Substitutions in an antibody Fv modelled against a YchJ-like domain

The starting design, an antibody Fv, found no reliable placement on its target, a YchJ-like middle NTF2-like domain-containing protein from Campylobacterota. All structures and substitution effects were computed, not measured.

Target: MNPEELMRSRYEAFVKEDWNYLAKTSIHQTVEDLSHPTSIEWLKLDVIDVIEDSVEFKAYYRENGKINVLHEKSKFVKIDNIWKYLDGELFNTKIERNESCPCGSGKKFKKCCG

Starting design: VH: QVQLVQSGAEVKKPGSSVKVSCKASGGNSLIPYISWVRQAPGQGLEWMGSIFIRKGKTNYAQKFQGRVTITADESTSTAYMELSSLRSEDTAVYYCARRQGSRFDHWGQGTLVTVSS VL: DIQMTQSPSSVSASVGDRVTITCRASQGIILSLNWYQQKPGKAPKLLIYAAFLLKSGVPSRFSGSGSGTDFTLTISSLQPEDFATYYCQQYYGTWTFGQGTKVEIK

Numbering is sequential along each chain. Each variant was made from, and compared with, the best design so far (the template).

VH p.Gly101Tyr replaced a CDR-H3 glycine that had no definable contacts. Incorporating it was predicted to boost affinity, and it was kept. The Fv now docked, with the tyrosine hydrogen-bonding to target Glu72 and packing against Glu72, Gly88 and Leu90. A hydroxyl-bearing ring probably provided an anchor on these strands.

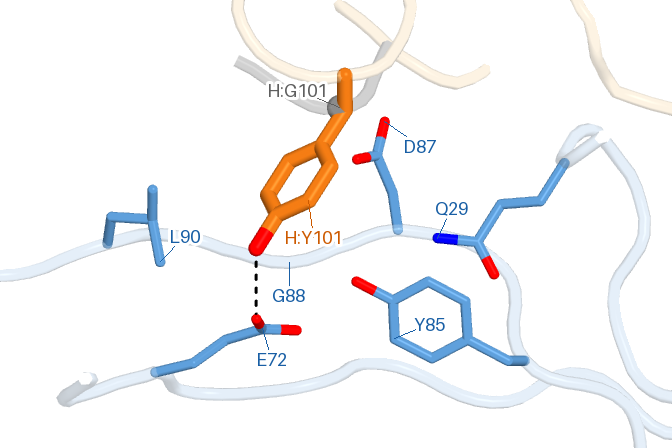
VH p.Gly101Tyr near target Glu72, Gly88 and Leu90, with old side chains gray, new ones orange and target residues blue. In every panel, a dashed line is a polar contact in that particular model; the discussion ignores those that don't recur across predictions.

VH p.Arg54Asp, p.Lys57His and p.Gln100Trp altered, respectively, a salt bridge to target Glu63, a residue without lasting contact and packing on target Leu90. The variant showed essentially unchanged predicted binding and was set aside. The bridge disappeared, but VH His57 hydrogen-bonded to target Glu32 and VH Trp100 still met Leu90, so gains may have offset losses.

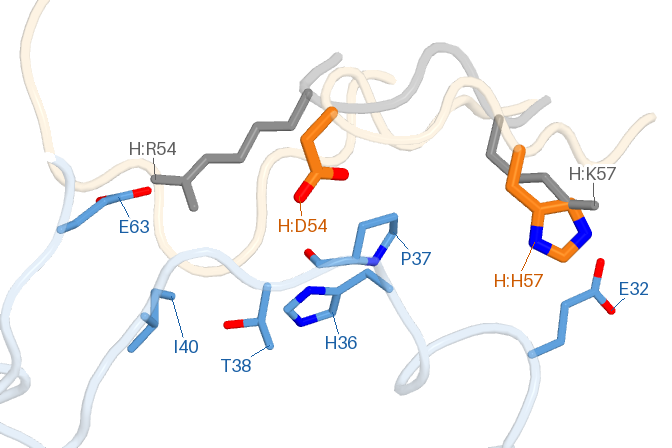
VH p.Arg54Asp and p.Lys57His near target Glu32, His36 and Glu63.

VH p.Leu30Lys, p.Tyr33Glu and p.Tyr101Trp changed residues that packed on target Tyr61, bonded to the target Asp33 backbone and engaged target Glu72, respectively. The predicted binding outlook was negative, and the template stood. No dependable pose remained. Charge at a hydrophobic contact, acid beside acid or the missing hydroxyl could each have contributed.

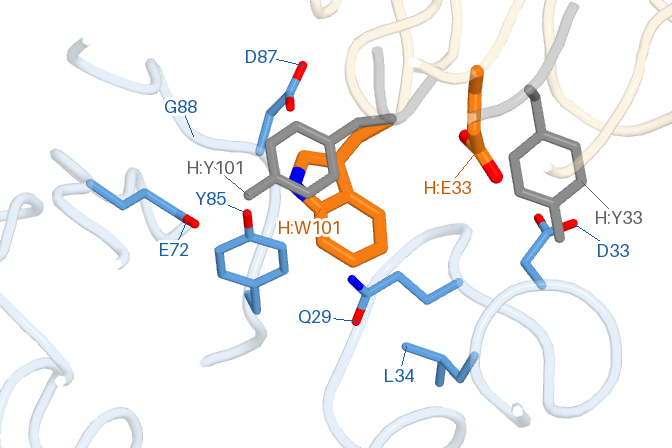
VH p.Tyr101Trp and p.Tyr33Glu near target Asp33 and Glu72.

VH p.Leu30Phe, p.Gln100Tyr and p.Ser102Asn replaced residues touching target Tyr61, Leu90 and, through a hydrogen bond, Asp87. Introduced together, they were a predicted setback and were dropped. Docking became uncertain, perhaps because larger side chains crowded the interface, although position 100 had accommodated tryptophan.

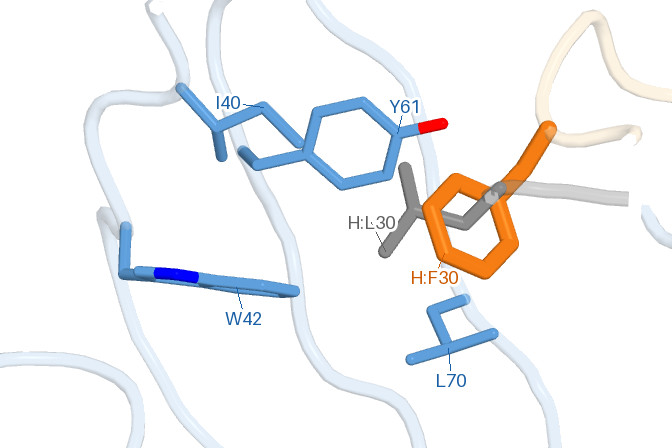
VH p.Leu30Phe near target Ile40, Trp42 and Tyr61.

VH p.Tyr33Ala removed the CDR-H1 side chain bonded to the target Asp33 backbone. Afterwards, modelled affinity was about the same, and the template stayed. Alanine made no persistent contact, suggesting that this bond was dispensable.

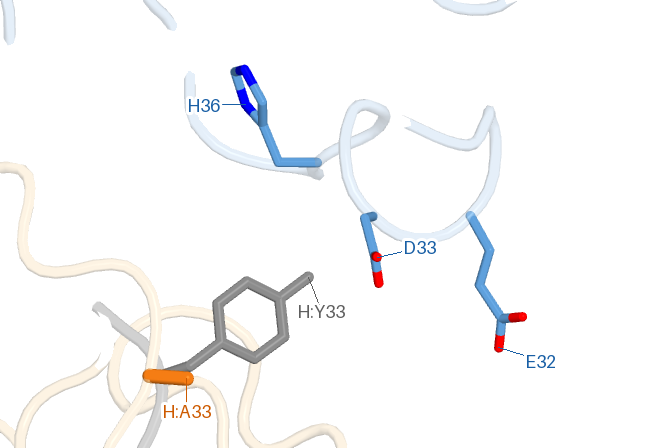
VH p.Tyr33Ala near target Glu32, Asp33 and His36.

VH p.Asn28Thr, at a residue grazing target Asn92, was then combined with VH p.Tyr33Ala. The pair left predicted binding about equally potent and was not retained. Threonine only brushed target Val69 and Leu90, consistent with a peripheral position.

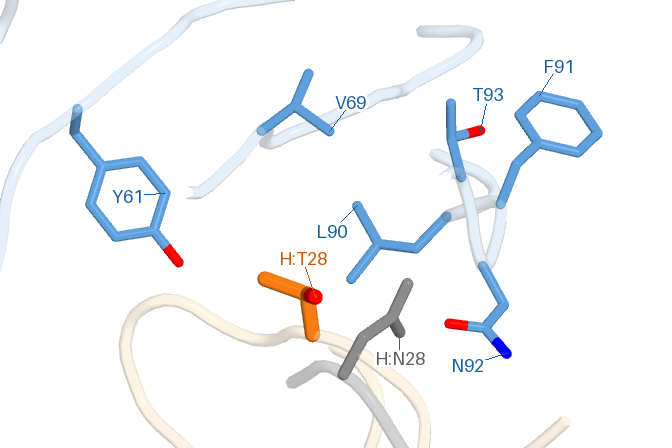
VH p.Asn28Thr near target Val69, Leu90 and Asn92.

VL p.Leu31Tyr and p.Phe52Met replaced a CDR-L1 residue resting on target Leu86 and a CDR-L2 residue lacking stable contact. Incorporating both was predicted to raise affinity, and they joined the template. The tyrosine spanned target Val77 and Leu86, while methionine skimmed Lys75 and Leu86. Better coverage of this hydrophobic patch may have helped, as may new hydrogen bonds elsewhere to target Asp33, Asp87 and Glu89.

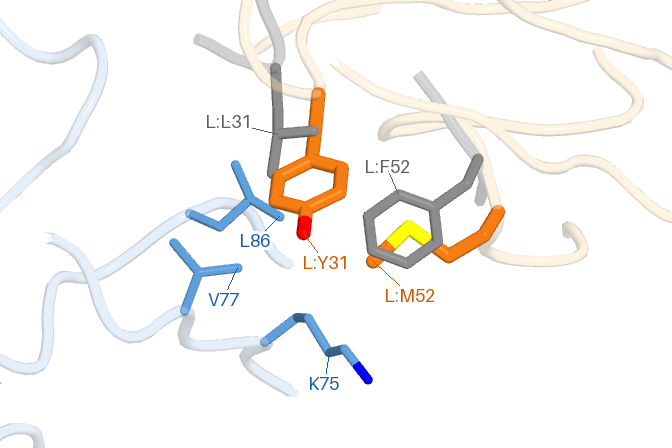
VL p.Leu31Tyr and p.Phe52Met near target Lys75, Val77 and Leu86.

VL p.Lys55Arg exchanged a CDR-L2 residue in marginal contact with target Glu89. The variant showed similar computed binding and was not adopted. Arginine kept both the charge and the marginal contact, which probably explained the similarity.

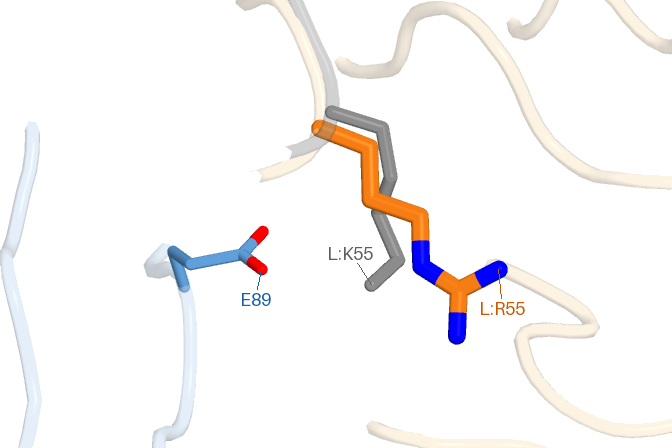
VL p.Lys55Arg near target Glu89.

VH p.Lys55Ile, p.Gln100Asp and p.Arg103Lys came next. Of these, Lys55 had bonded to the backbone of target Glu32 and Ser35 and packed on His36 and Pro37; Gln100 lay against target Leu90; and Arg103 had salt-bridged target Asp87 and bonded to the Gly88 backbone. The predicted outlook was positive, and all three were carried forward. Isoleucine retained only the packing, while the other two preserved their predecessors' contacts. VH Gly27 newly bonded to target Asn92 and VH Ile31 reached Leu90, so subtle reseating may have outweighed the lost polar contacts.

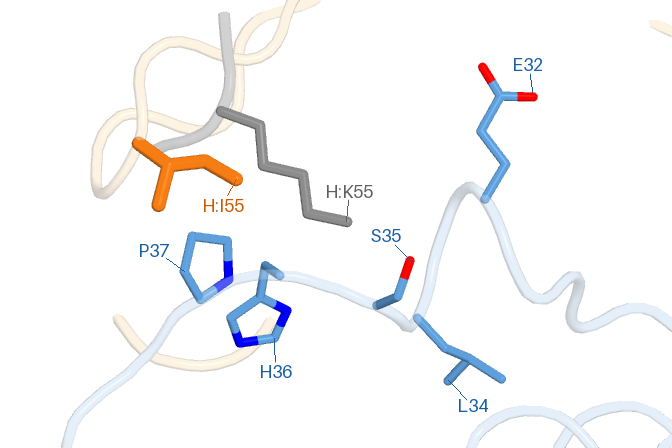
VH p.Lys55Ile near target Ser35, His36 and Pro37.

VH p.Arg54Pro, VH p.Tyr101His and VL p.Ser32Leu altered the bridge to target Glu63, the anchor at Glu72 and a hydrogen bond to His28. Together they were a large predicted setback and were rejected. The Fv could no longer be placed reliably. Proline might have distorted CDR-H2, histidine fallen short of target Glu72, or leucine crowded target His28.

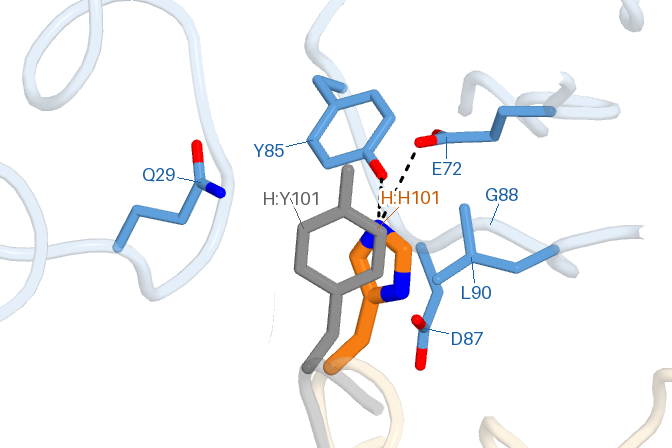
VH p.Tyr101His near target Glu72, Gly88 and Leu90.

VH p.Tyr101Asn and p.Lys103Tyr changed the CDR-H3 partners of target Glu72 and Asp87. Afterwards, predicted affinity was far lower, and the template remained. The pose shifted: asparagine bonded only to the target Gly88 backbone, the new tyrosine made glancing contacts, and several CDR-H1 contacts vanished. Losing both ring packing and charge pairing probably unseated the loop.

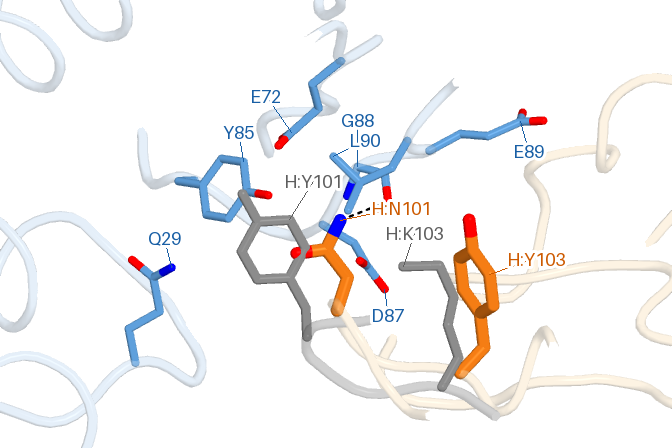
VH p.Tyr101Asn and p.Lys103Tyr near target Glu72, Asp87 and Gly88.

VL p.Met52Tyr and p.Tyr91Phe replaced residues that grazed target Leu86 and packed on target His28, respectively. The pair was predicted to render the binder more potent and was kept. VL Tyr52 now lay against Leu86, and VL Phe91 still met His28. Added packing, including VH Ile31 on target Phe14, plausibly outweighed a lost hydrogen bond from VL Ser32 to His28.

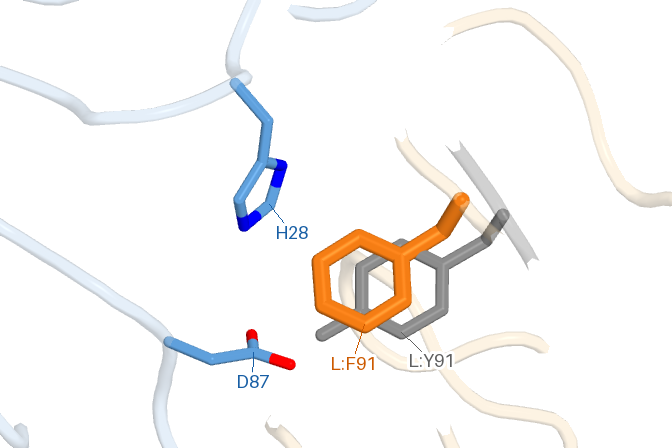
VL p.Tyr91Phe near target His28 and Asp87.

VL p.Tyr31Leu, p.Tyr49Val and p.Leu53Ala shortened side chains covering, respectively, target Val77 and Leu86, Asp87 and Glu89, and Lys75. Incorporating them was predicted to reduce affinity, so they were discarded. Leucine kept both contacts, but valine, in the framework, lost the packing and hydrogen bond to Glu89, and alanine scarcely reached Lys75. Thinner coverage of the strands was a likely cause.

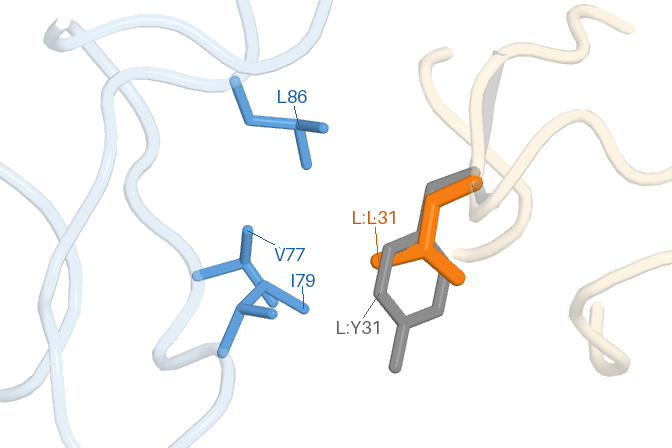
VL p.Tyr31Leu near target Val77, Ile79 and Leu86.

VH p.Pro32Arg and VL p.Lys55Arg replaced a proline brushing target Leu90 and a lysine that by now packed on and salt-bridged target Glu89. The variant showed reduced predicted binding and was dropped. VL Arg55 kept the bridge without the packing, and VH Arg32 found no regular partner. Because the VL substitution had been neutral on an earlier template, loss of proline's rigidity was a plausible but unproven cause.

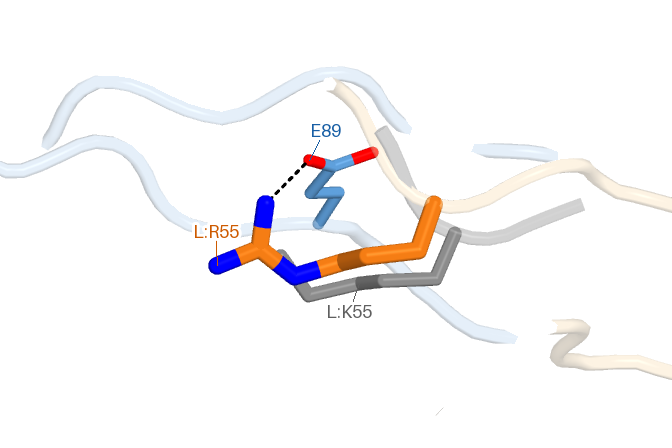
VL p.Lys55Arg beside target Glu89.

VL p.Tyr49Glu and p.Lys55His altered two partners of target Glu89, the first also resting on Asp87. The predicted outlook was strongly negative, and the template stood. No credible pose emerged, probably because adding an acid and removing a positive charge disfavored this acidic strand.

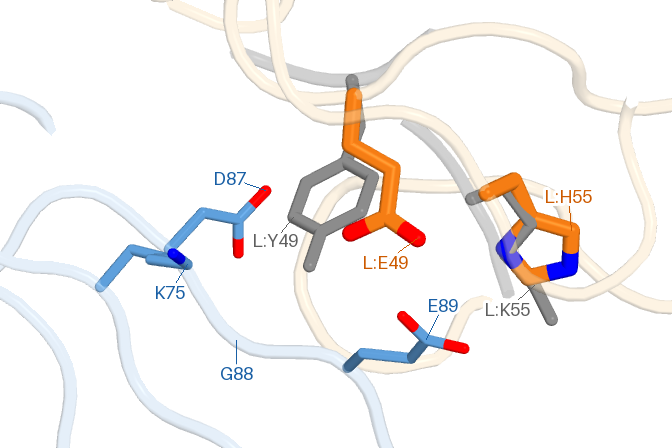
VL p.Tyr49Glu and p.Lys55His, overlaid on the template's pose, near target Asp87 and Glu89.

VH p.Lys103Phe and VL p.Trp95Gln replaced the lysine bridging target Asp87 and a CDR-L3 residue just reaching target Asp33. They were a predicted setback and were not kept. Phenylalanine merely grazed target Gly88, and glutamine made no lasting contact. As with tyrosine at VH position 103, the missing salt bridge was a likely contributor.

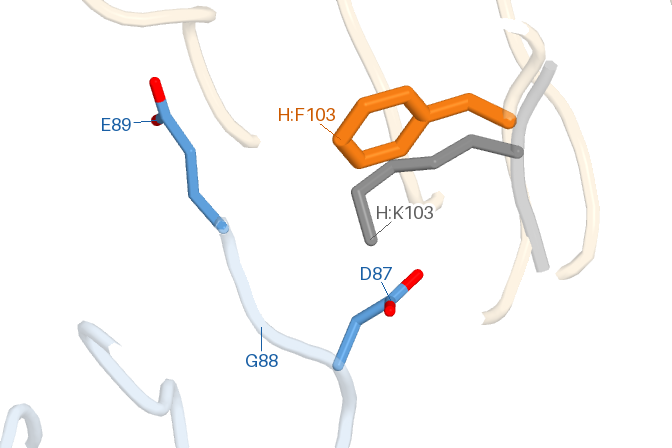
VH p.Lys103Phe near target Asp87, Gly88 and Glu89.

VH p.Ser29Thr and VL p.Ser32Gly changed one serine without stable contact and another skimming target Ile27 and His28. Afterwards, predicted affinity was higher, and both were retained. Threonine also stayed unengaged, whereas the glycine backbone hydrogen-bonded to His28 and VL Ile30 gained packing there, although VL Tyr49 lost its bond to target Glu89. Removing the side chain may have let CDR-L1 approach this target loop more closely.

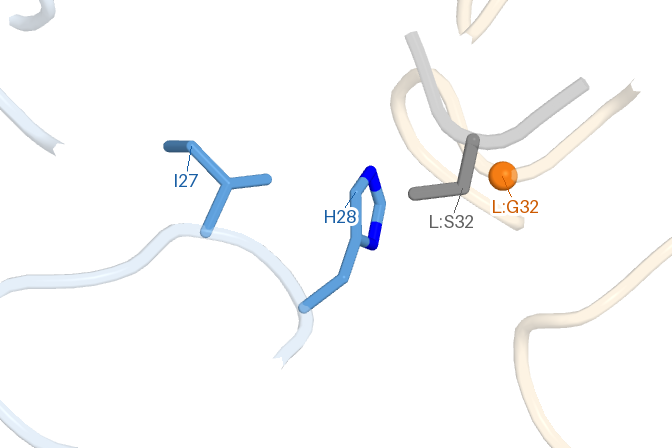
VL p.Ser32Gly near target Ile27 and His28.

This variant was the best overall, with a confidently modelled interface and far better predicted binding than the start. It carried VH Thr29, Ile55, Asp100, Tyr101 and Lys103, and VL Tyr31, Gly32, Tyr52 and Phe91.

Final design: VH: QVQLVQSGAEVKKPGSSVKVSCKASGGNTLIPYISWVRQAPGQGLEWMGSIFIRIGKTNYAQKFQGRVTITADESTSTAYMELSSLRSEDTAVYYCARRDYSKFDHWGQGTLVTVSS VL: DIQMTQSPSSVSASVGDRVTITCRASQGIIYGLNWYQQKPGKAPKLLIYAAYLLKSGVPSRFSGSGSGTDFTLTISSLQPEDFATYYCQQFYGTWTFGQGTKVEIK

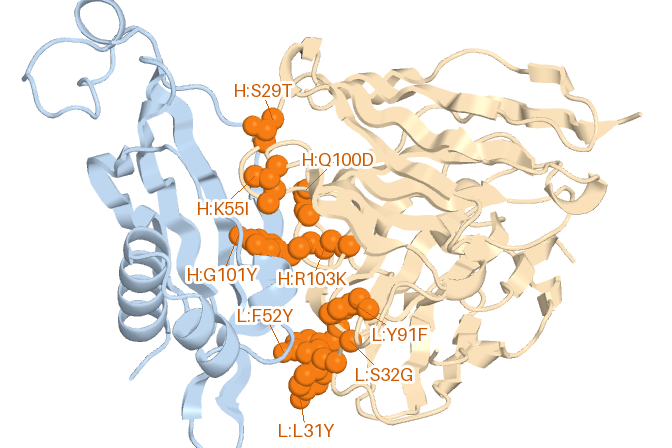
The final complex, with the target pale blue, the binder pale orange and side chains differing from the start as orange spheres.

The predictions favored a binder that paired with the target's acidic strand residues and covered the hydrophobic ones beside them. VH Tyr101, against target Glu72, Gly88 and Leu90, was the only single substitution shown to improve predicted binding. Target Asp87 was served by lysine or arginine at VH 103 and by VH Ser102, and target Glu89 by a basic residue at VL 55, with VL Tyr49 nearby. Aromatic or aliphatic side chains at VL 31, 52 and 53 covered the patch around target Leu86, while VH Leu30 rested on target Phe14, Ile40, Trp42 and Tyr61. Target His28 suited glycine at VL 32, flanked by VL Ile30 and Phe91.

The predictions disfavored replacing VH Tyr101 or Leu30, placing an aromatic residue at VH 103, and shortening or acidifying VL Tyr49. These cautions came from combined substitutions, so individual responsibility remained uncertain.